Student: A tyrosine sits on a strand of the target, amid the hydrophobic side chains of the binding site. What protein is this, and how does the binder meet it?

The target sequence is: MVFTAYVLGVCQIGKEREVLEKCLGIKGVVEGTVVFGEYDIIVKIQTTDVKELSKRVEEIRRIEGLLRSATLISI

The starting minibinder, 72 residues long, is: ENDNIFIADDGNGRISLLIKVSSPEEAEAAARELRKALEDISEKLGKEYRSRIRYAYAEDGSVFVILEAEEV

In silico complex, binder last:
């Protein structure tokens, strides 16, 4: 079974690519992109365990330059 | 399924819904789908929401359509 989530992030101005690169280095992050709009980055996480999903989200939250984030899971 | 709706519920009366679409042309239909999903949630929980649609545009032409709702 695969658990999938999107993390929507707002970054410090000028750190968008740096934060994204750090996200992409985290296990379970399978896609990521800089976006234009209210959010600055969106990353997709896939894991086989819901506890691992939570762990990876917390790792993302600790990245310097990520000011706030929201995590959305598939219904 | 590739058109799955993603959800966040912060426990404080706020809900976010997200769909990724392949192109801007699909964004209006996606927004309608998110509004229907919120209506279903509203009915099941017996709660009313005020909402708005936000868009995030990626370089490859895909669009993340995001509904943000707050309980009234």
């Amino acid at each position: 079974m695969v658990f999938t989530a999107y993390v929507l992030g707002v970054c410090q101005i000028g750190k968008e690519r740096e934060v994204l690169e750090k996200c992409l280095g985290i296990k379970g992050v399978v896609e990521g992109t800089v976006v234009f709009g209210e959010y600055d980055i969106i990353v997709k996480i896939q894991t086989t365990d819901v506890k691992e999903l939570s762990k990876r989200v917390e790792e993302i939250r600790r990245i310097e330059g990520l000011l706030r984030s929201a995590t959305l899971i598939s219904i | 399924e590739n058109d799955n709706i993603f959800i966040a519920d912060d426990g404080n009366g706020r809900i976010s819904l997200l769909i990724k679409v392949s192109s801007p042309e699909e964004a209006e239909a996606a927004a309608r789908e998110l509004r229907k999903a919120l209506e279903d949630i509203s009915e099941k929980l017996g709660k009313e929401y005020r909402s708005r649609i936000r868009y995030a545009y990626a370089e490859d032409g895909s669009v993340f359509v995001i509904l943000e709702a707050e309980e009234v």

Tutor: The target is an AsnC/Lrp transcription regulator ligand binding domain-containing protein from Candidatus Verstraetearchaeota. All structures and outcomes here are computed, and only experiments could confirm them. That tyrosine, Y6, meets binder F6, L18 and F64. Nearby, binder I5 and I7 form backbone hydrogen bonds with target I75 and I73.

Student: What does L18W do, on the binder's second strand?

Tutor: It scores far below the starting design. Leucine rests against target Y6 and L8, whereas with tryptophan the binder cannot be placed reliably. The much larger ring probably does not fit there. The starting design remains the incumbent, meaning the best so far.

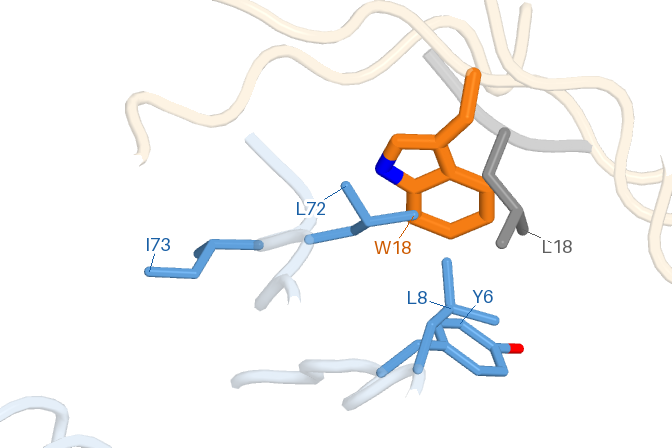
Binder L18W beside target Y6, L8, L72 and I73, with the old side chain gray, the new one orange and target residues blue. Each close-up shows one of several predicted models, with close polar atoms joined by dashes; the description keeps to bonds found in a majority of the models.

Student: And its neighbor, with L17K?

Tutor: That variant is also far inferior by the score. Binder L17 only grazes target L72, and lysine holds no lasting contact. Binder I5 and I7 gain some packing, but F6 loses target T4, A5 and Y6. Side chains alternate along a strand, so L17 may face the binder's core, where a charge could unsettle the fold.

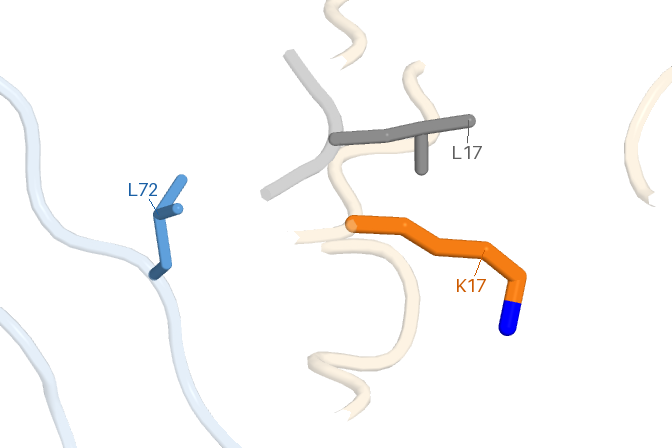
Binder L17K near target L72.

Student: How does F6E fare, on the first strand?

Tutor: It comes out far behind in the prediction. The phenylalanine spans target T4, A5 and Y6 on one strand and L72, I73 and S74 on another. With glutamate, no dependable bound arrangement emerges. A carboxylate is costly to bury, and likely suits this largely nonpolar patch poorly.

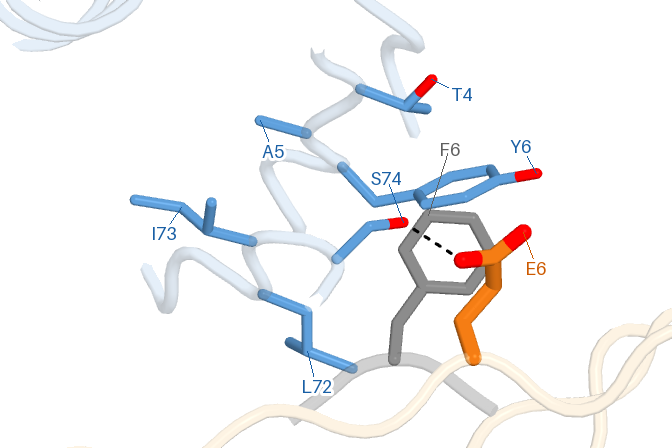
Binder F6E among target T4, A5, Y6, L72, I73 and S74.

Student: What about S16L together with Y57P?

Tutor: The pair scores above the starting design and becomes the incumbent. On the second strand, leucine settles against target L72, which serine hardly reaches. On the third, proline gives up the tyrosine's packing and backbone hydrogen bond with target F36, and only brushes V34. Binder E68 also loses its hydrogen bond to target Y39. The added hydrophobic contact may outweigh these losses, but neither substitution is tested alone.

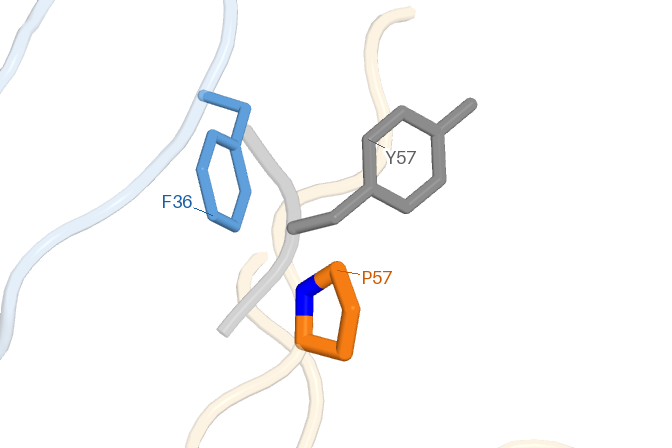
Binder Y57P beside target F36.

Student: Does D3E change anything?

Tutor: It scores about level with the incumbent and is not kept. In this loop near the binder's amino terminus, neither aspartate nor the longer glutamate engages the target steadily, and the charge stays the same.

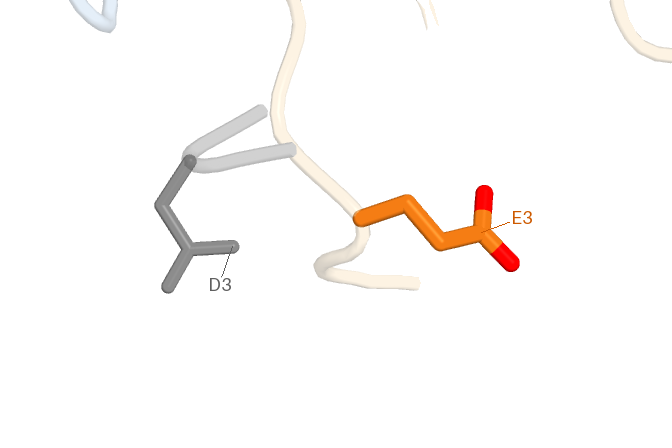
Binder D3E, with the old binder laid onto the new pose and no target residue close enough to draw.

Student: And N2P, in the same loop?

Tutor: The prediction is essentially unchanged, so the incumbent stays. Proline restricts the backbone, but like the asparagine it replaces, it has no persistent partner on the target.

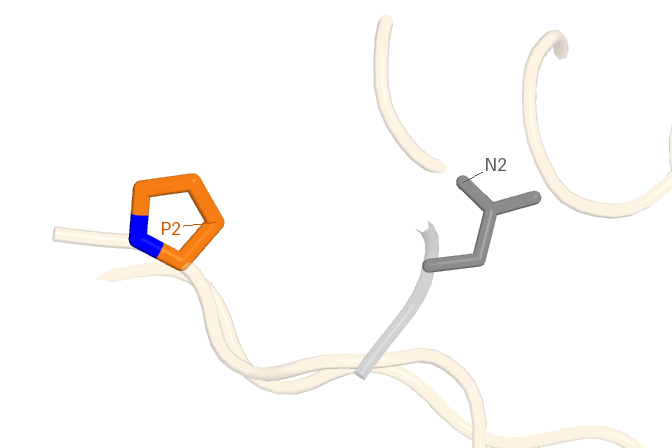
Binder N2P, with the old binder overlaid on the new pose and no target residue within drawing range.

Student: What happens with I66F, on the fourth strand?

Tutor: It roughly ties with the incumbent. Isoleucine just skims target L8, while phenylalanine packs against it. Binder I7 also gains packing on target I73, and binder E59 gains packing and a backbone hydrogen bond with target V34. The contacts do not explain why these additions bring no advantage. Isoleucine stays.

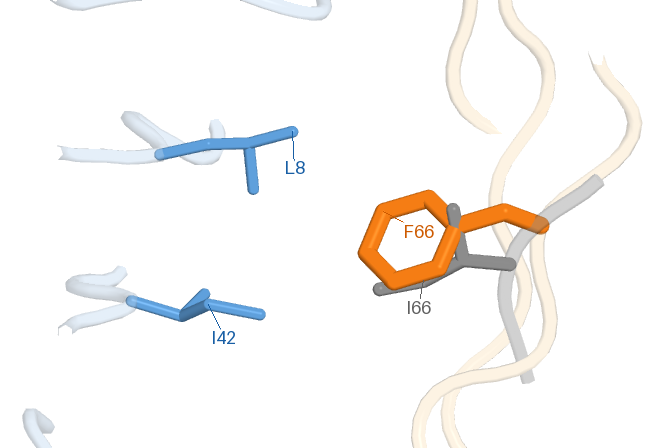
Binder I66F near target L8 and I42.

Student: How about L16M with L18R?

Tutor: That variant falls far behind in the prediction and is discarded. In the incumbent, both second-strand leucines touch target L72, and L18 also meets target Y6 and L8. After the substitutions, the binder has no trustworthy placement. Charged arginine in that hydrophobic patch is a plausible cause, though methionine may contribute.

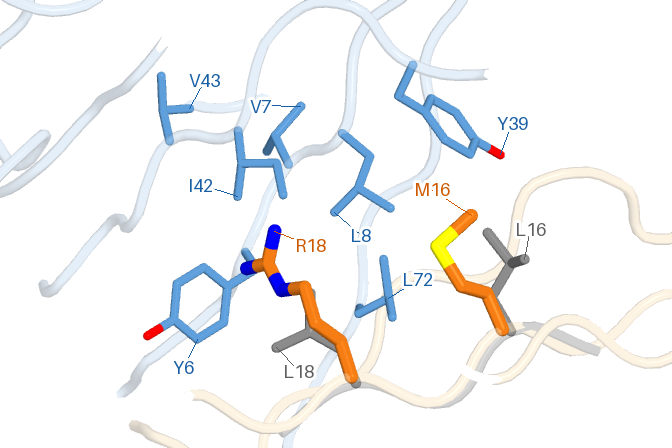
Binder L16M and L18R laid onto the earlier design's pose, with target residues including Y6, L8 and L72.

Student: What does the charge reversal R52E do, on the third strand?

Tutor: It is superior by the score, and joins S16L and Y57P in the incumbent. Arginine makes only marginal contact with target E38, and glutamate has no steady target contact. These contacts do not account for the gain, particularly as the target's acidic E38 would ordinarily favor arginine.

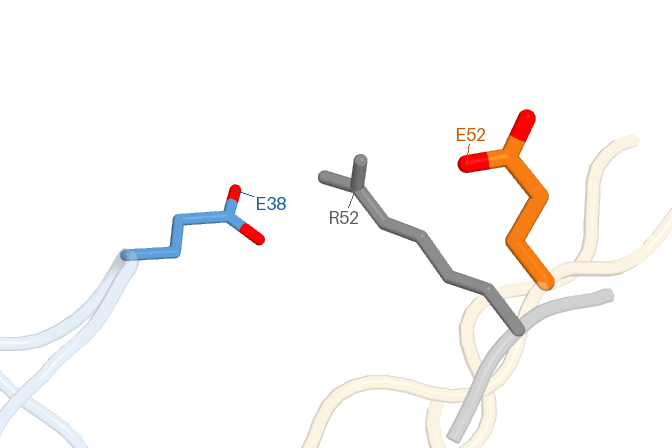
Binder R52E near target E38.

Student: And A8N, back on the first strand?

Tutor: It comes out ahead in the prediction and is carried forward. Asparagine keeps alanine's packing against target L72 and adds a hydrogen bond to the backbone of target T71, although binder L16 loses its packing on L72. An amide can satisfy an exposed backbone group, which may be why it suits this spot beside the paired strands.

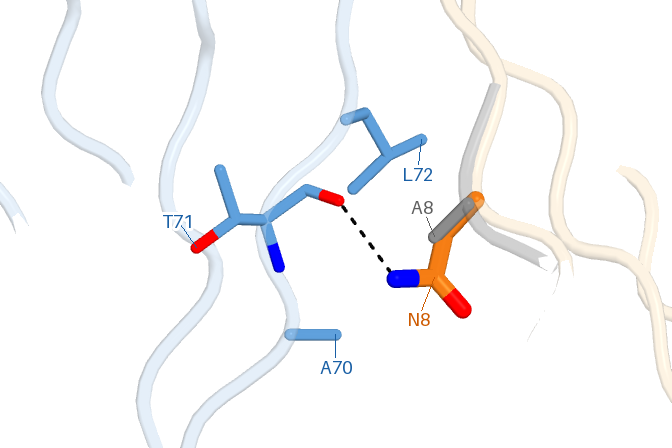
Binder A8N beside target A70, T71 and L72.

Student: Does N12K make a difference?

Tutor: It scores much the same as the incumbent and is left out. Neither asparagine nor lysine in this binder loop keeps in touch with the target, so the added positive charge has no evident partner.

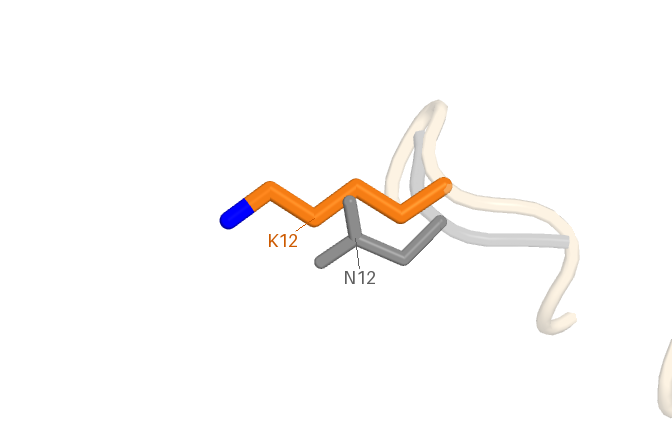
Binder N12K, with no target residue near enough to show.

Student: What about E59W, in another loop?

Tutor: It scores below the incumbent. Glutamate forms a salt bridge with target R17, which tryptophan trades for a glancing touch on T33. Binder L18 also loses target L8 and L72, and binder F64 loses target V35. Charge pairing appears more useful here than bulk, and may help keep the sheet seated.

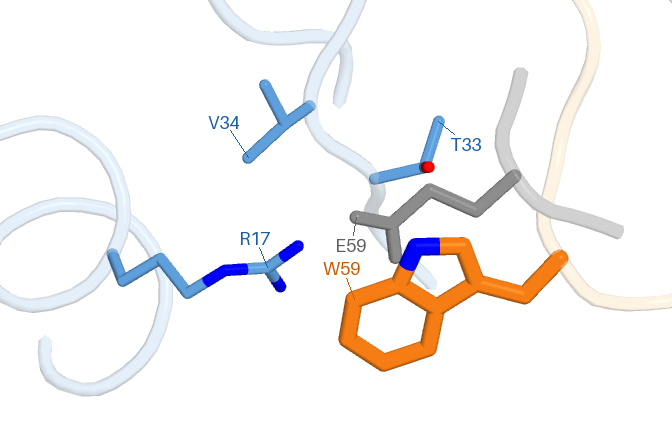
Binder E59W near target R17, T33 and V34.

Student: How does F6V compare?

Tutor: It is far inferior by the score. Valine still meets target Y6, L72, I73 and S74, but no longer T4. Binder I5 loses its backbone hydrogen bond and packing with target I75, and binder L18 loses target L8. New contacts from binder D3, L16 and R54, to target Y6, L72 and E38 respectively, do not compensate. Valine is hydrophobic, but seems too small for this patch.

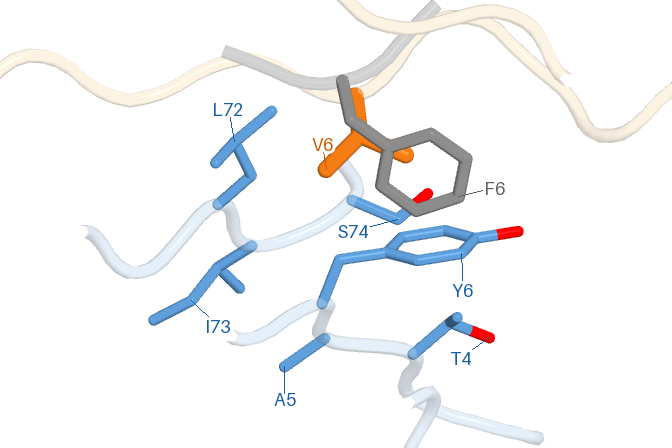
Binder F6V among target T4, A5, Y6, L72, I73 and S74.

Student: And N8V combined with P57R?

Tutor: Together they score far below the incumbent. Valine retains packing on target L72, but its side chain cannot hydrogen bond to T71. In this incumbent, binder P57 makes a backbone hydrogen bond with target F36, as the original tyrosine does; arginine loses it and merely grazes V34. Either loss could matter, and the pair does not separate them.

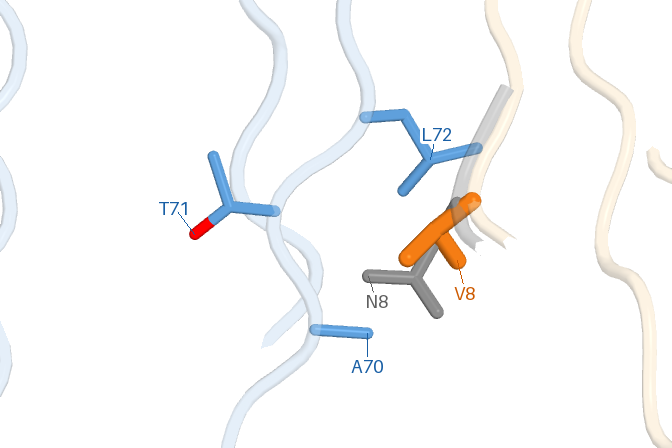
Binder N8V beside target A70, T71 and L72.

Student: What comes of L17A with K20L?

Tutor: The prediction puts this variant far behind. On the second strand, alanine, like leucine, scarcely touches target L72. Replacing binder K20 removes a salt bridge with target E31, leaving a faint contact with Y6. Binder L16 regains target L72, while binder A58 loses target T33. The broken charge pair, a loosened binder core, or both could be responsible.

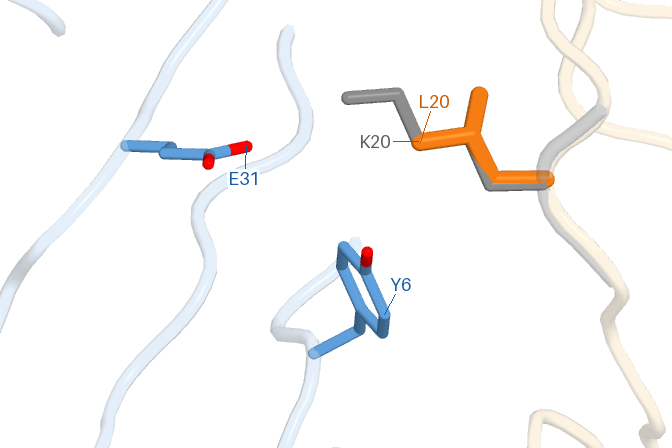
Binder K20L near target Y6 and E31.

Student: And F6M?

Tutor: It is inferior by the score, though by less than the valine variant. Methionine reaches all of phenylalanine's target partners and adds A5, while binder L18 loses target L72. Taken with glutamate and valine, this suggests that the position needs nonpolar bulk, and that a flat, rigid ring serves better than a flexible chain.

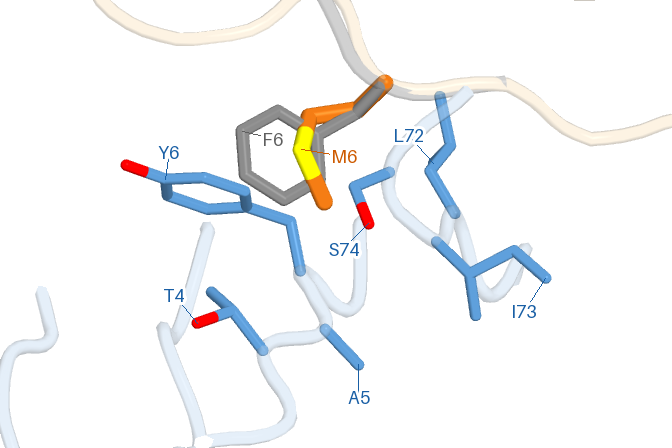
Binder F6M among target T4, A5, Y6, L72, I73 and S74.

Student: Which design is best overall?

Tutor: The incumbent carrying A8N, S16L, R52E and Y57P. It scores far above the starting design, and its interface is predicted with confidence.

Its sequence is: ENDNIFINDDGNGRILLLIKVSSPEEAEAAARELRKALEDISEKLGKEYRSEIRYAPAEDGSVFVILEAEEV

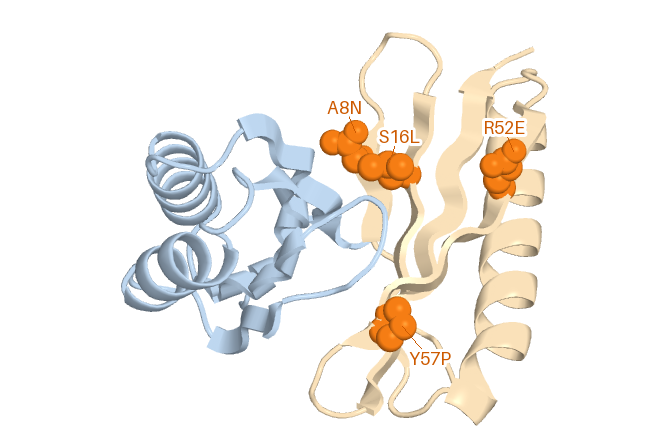
The whole final complex, with the target pale blue, the binder pale orange and side chains that differ from the start as orange spheres.

Student: So what does this target want from a binder?

Tutor: The predictions favor backbone pairing beside a closely fitted hydrophobic center. Binder I5 and I7 pair with target I75 and I73, and binder P57 bonds to the backbone of target F36. Phenylalanine is the best residue tried at binder position 6, lying across target Y6 and L72, and leucine the best at 18, against target Y6, L8 and L72. Binder A56, A58 and F64 extend the packing over target T33, V35 and I42, though no variant tests them. Position 66 accepts isoleucine or phenylalanine.

Around that center, the predictions favor matched polar groups: asparagine at binder position 8 for the backbone of target T71, glutamate at 59 for target R17, and probably lysine at 20 for target E31. Binder L16 and P57 are supported only as a pair, and E52 helps for no visible reason. The substitutions tried at loop positions 2, 3 and 12 make little difference. For predicted binding, avoid shrinking or charging position 6, putting a bulky side chain at 18, placing lysine at 17, or trading the salt bridges for hydrophobic side chains.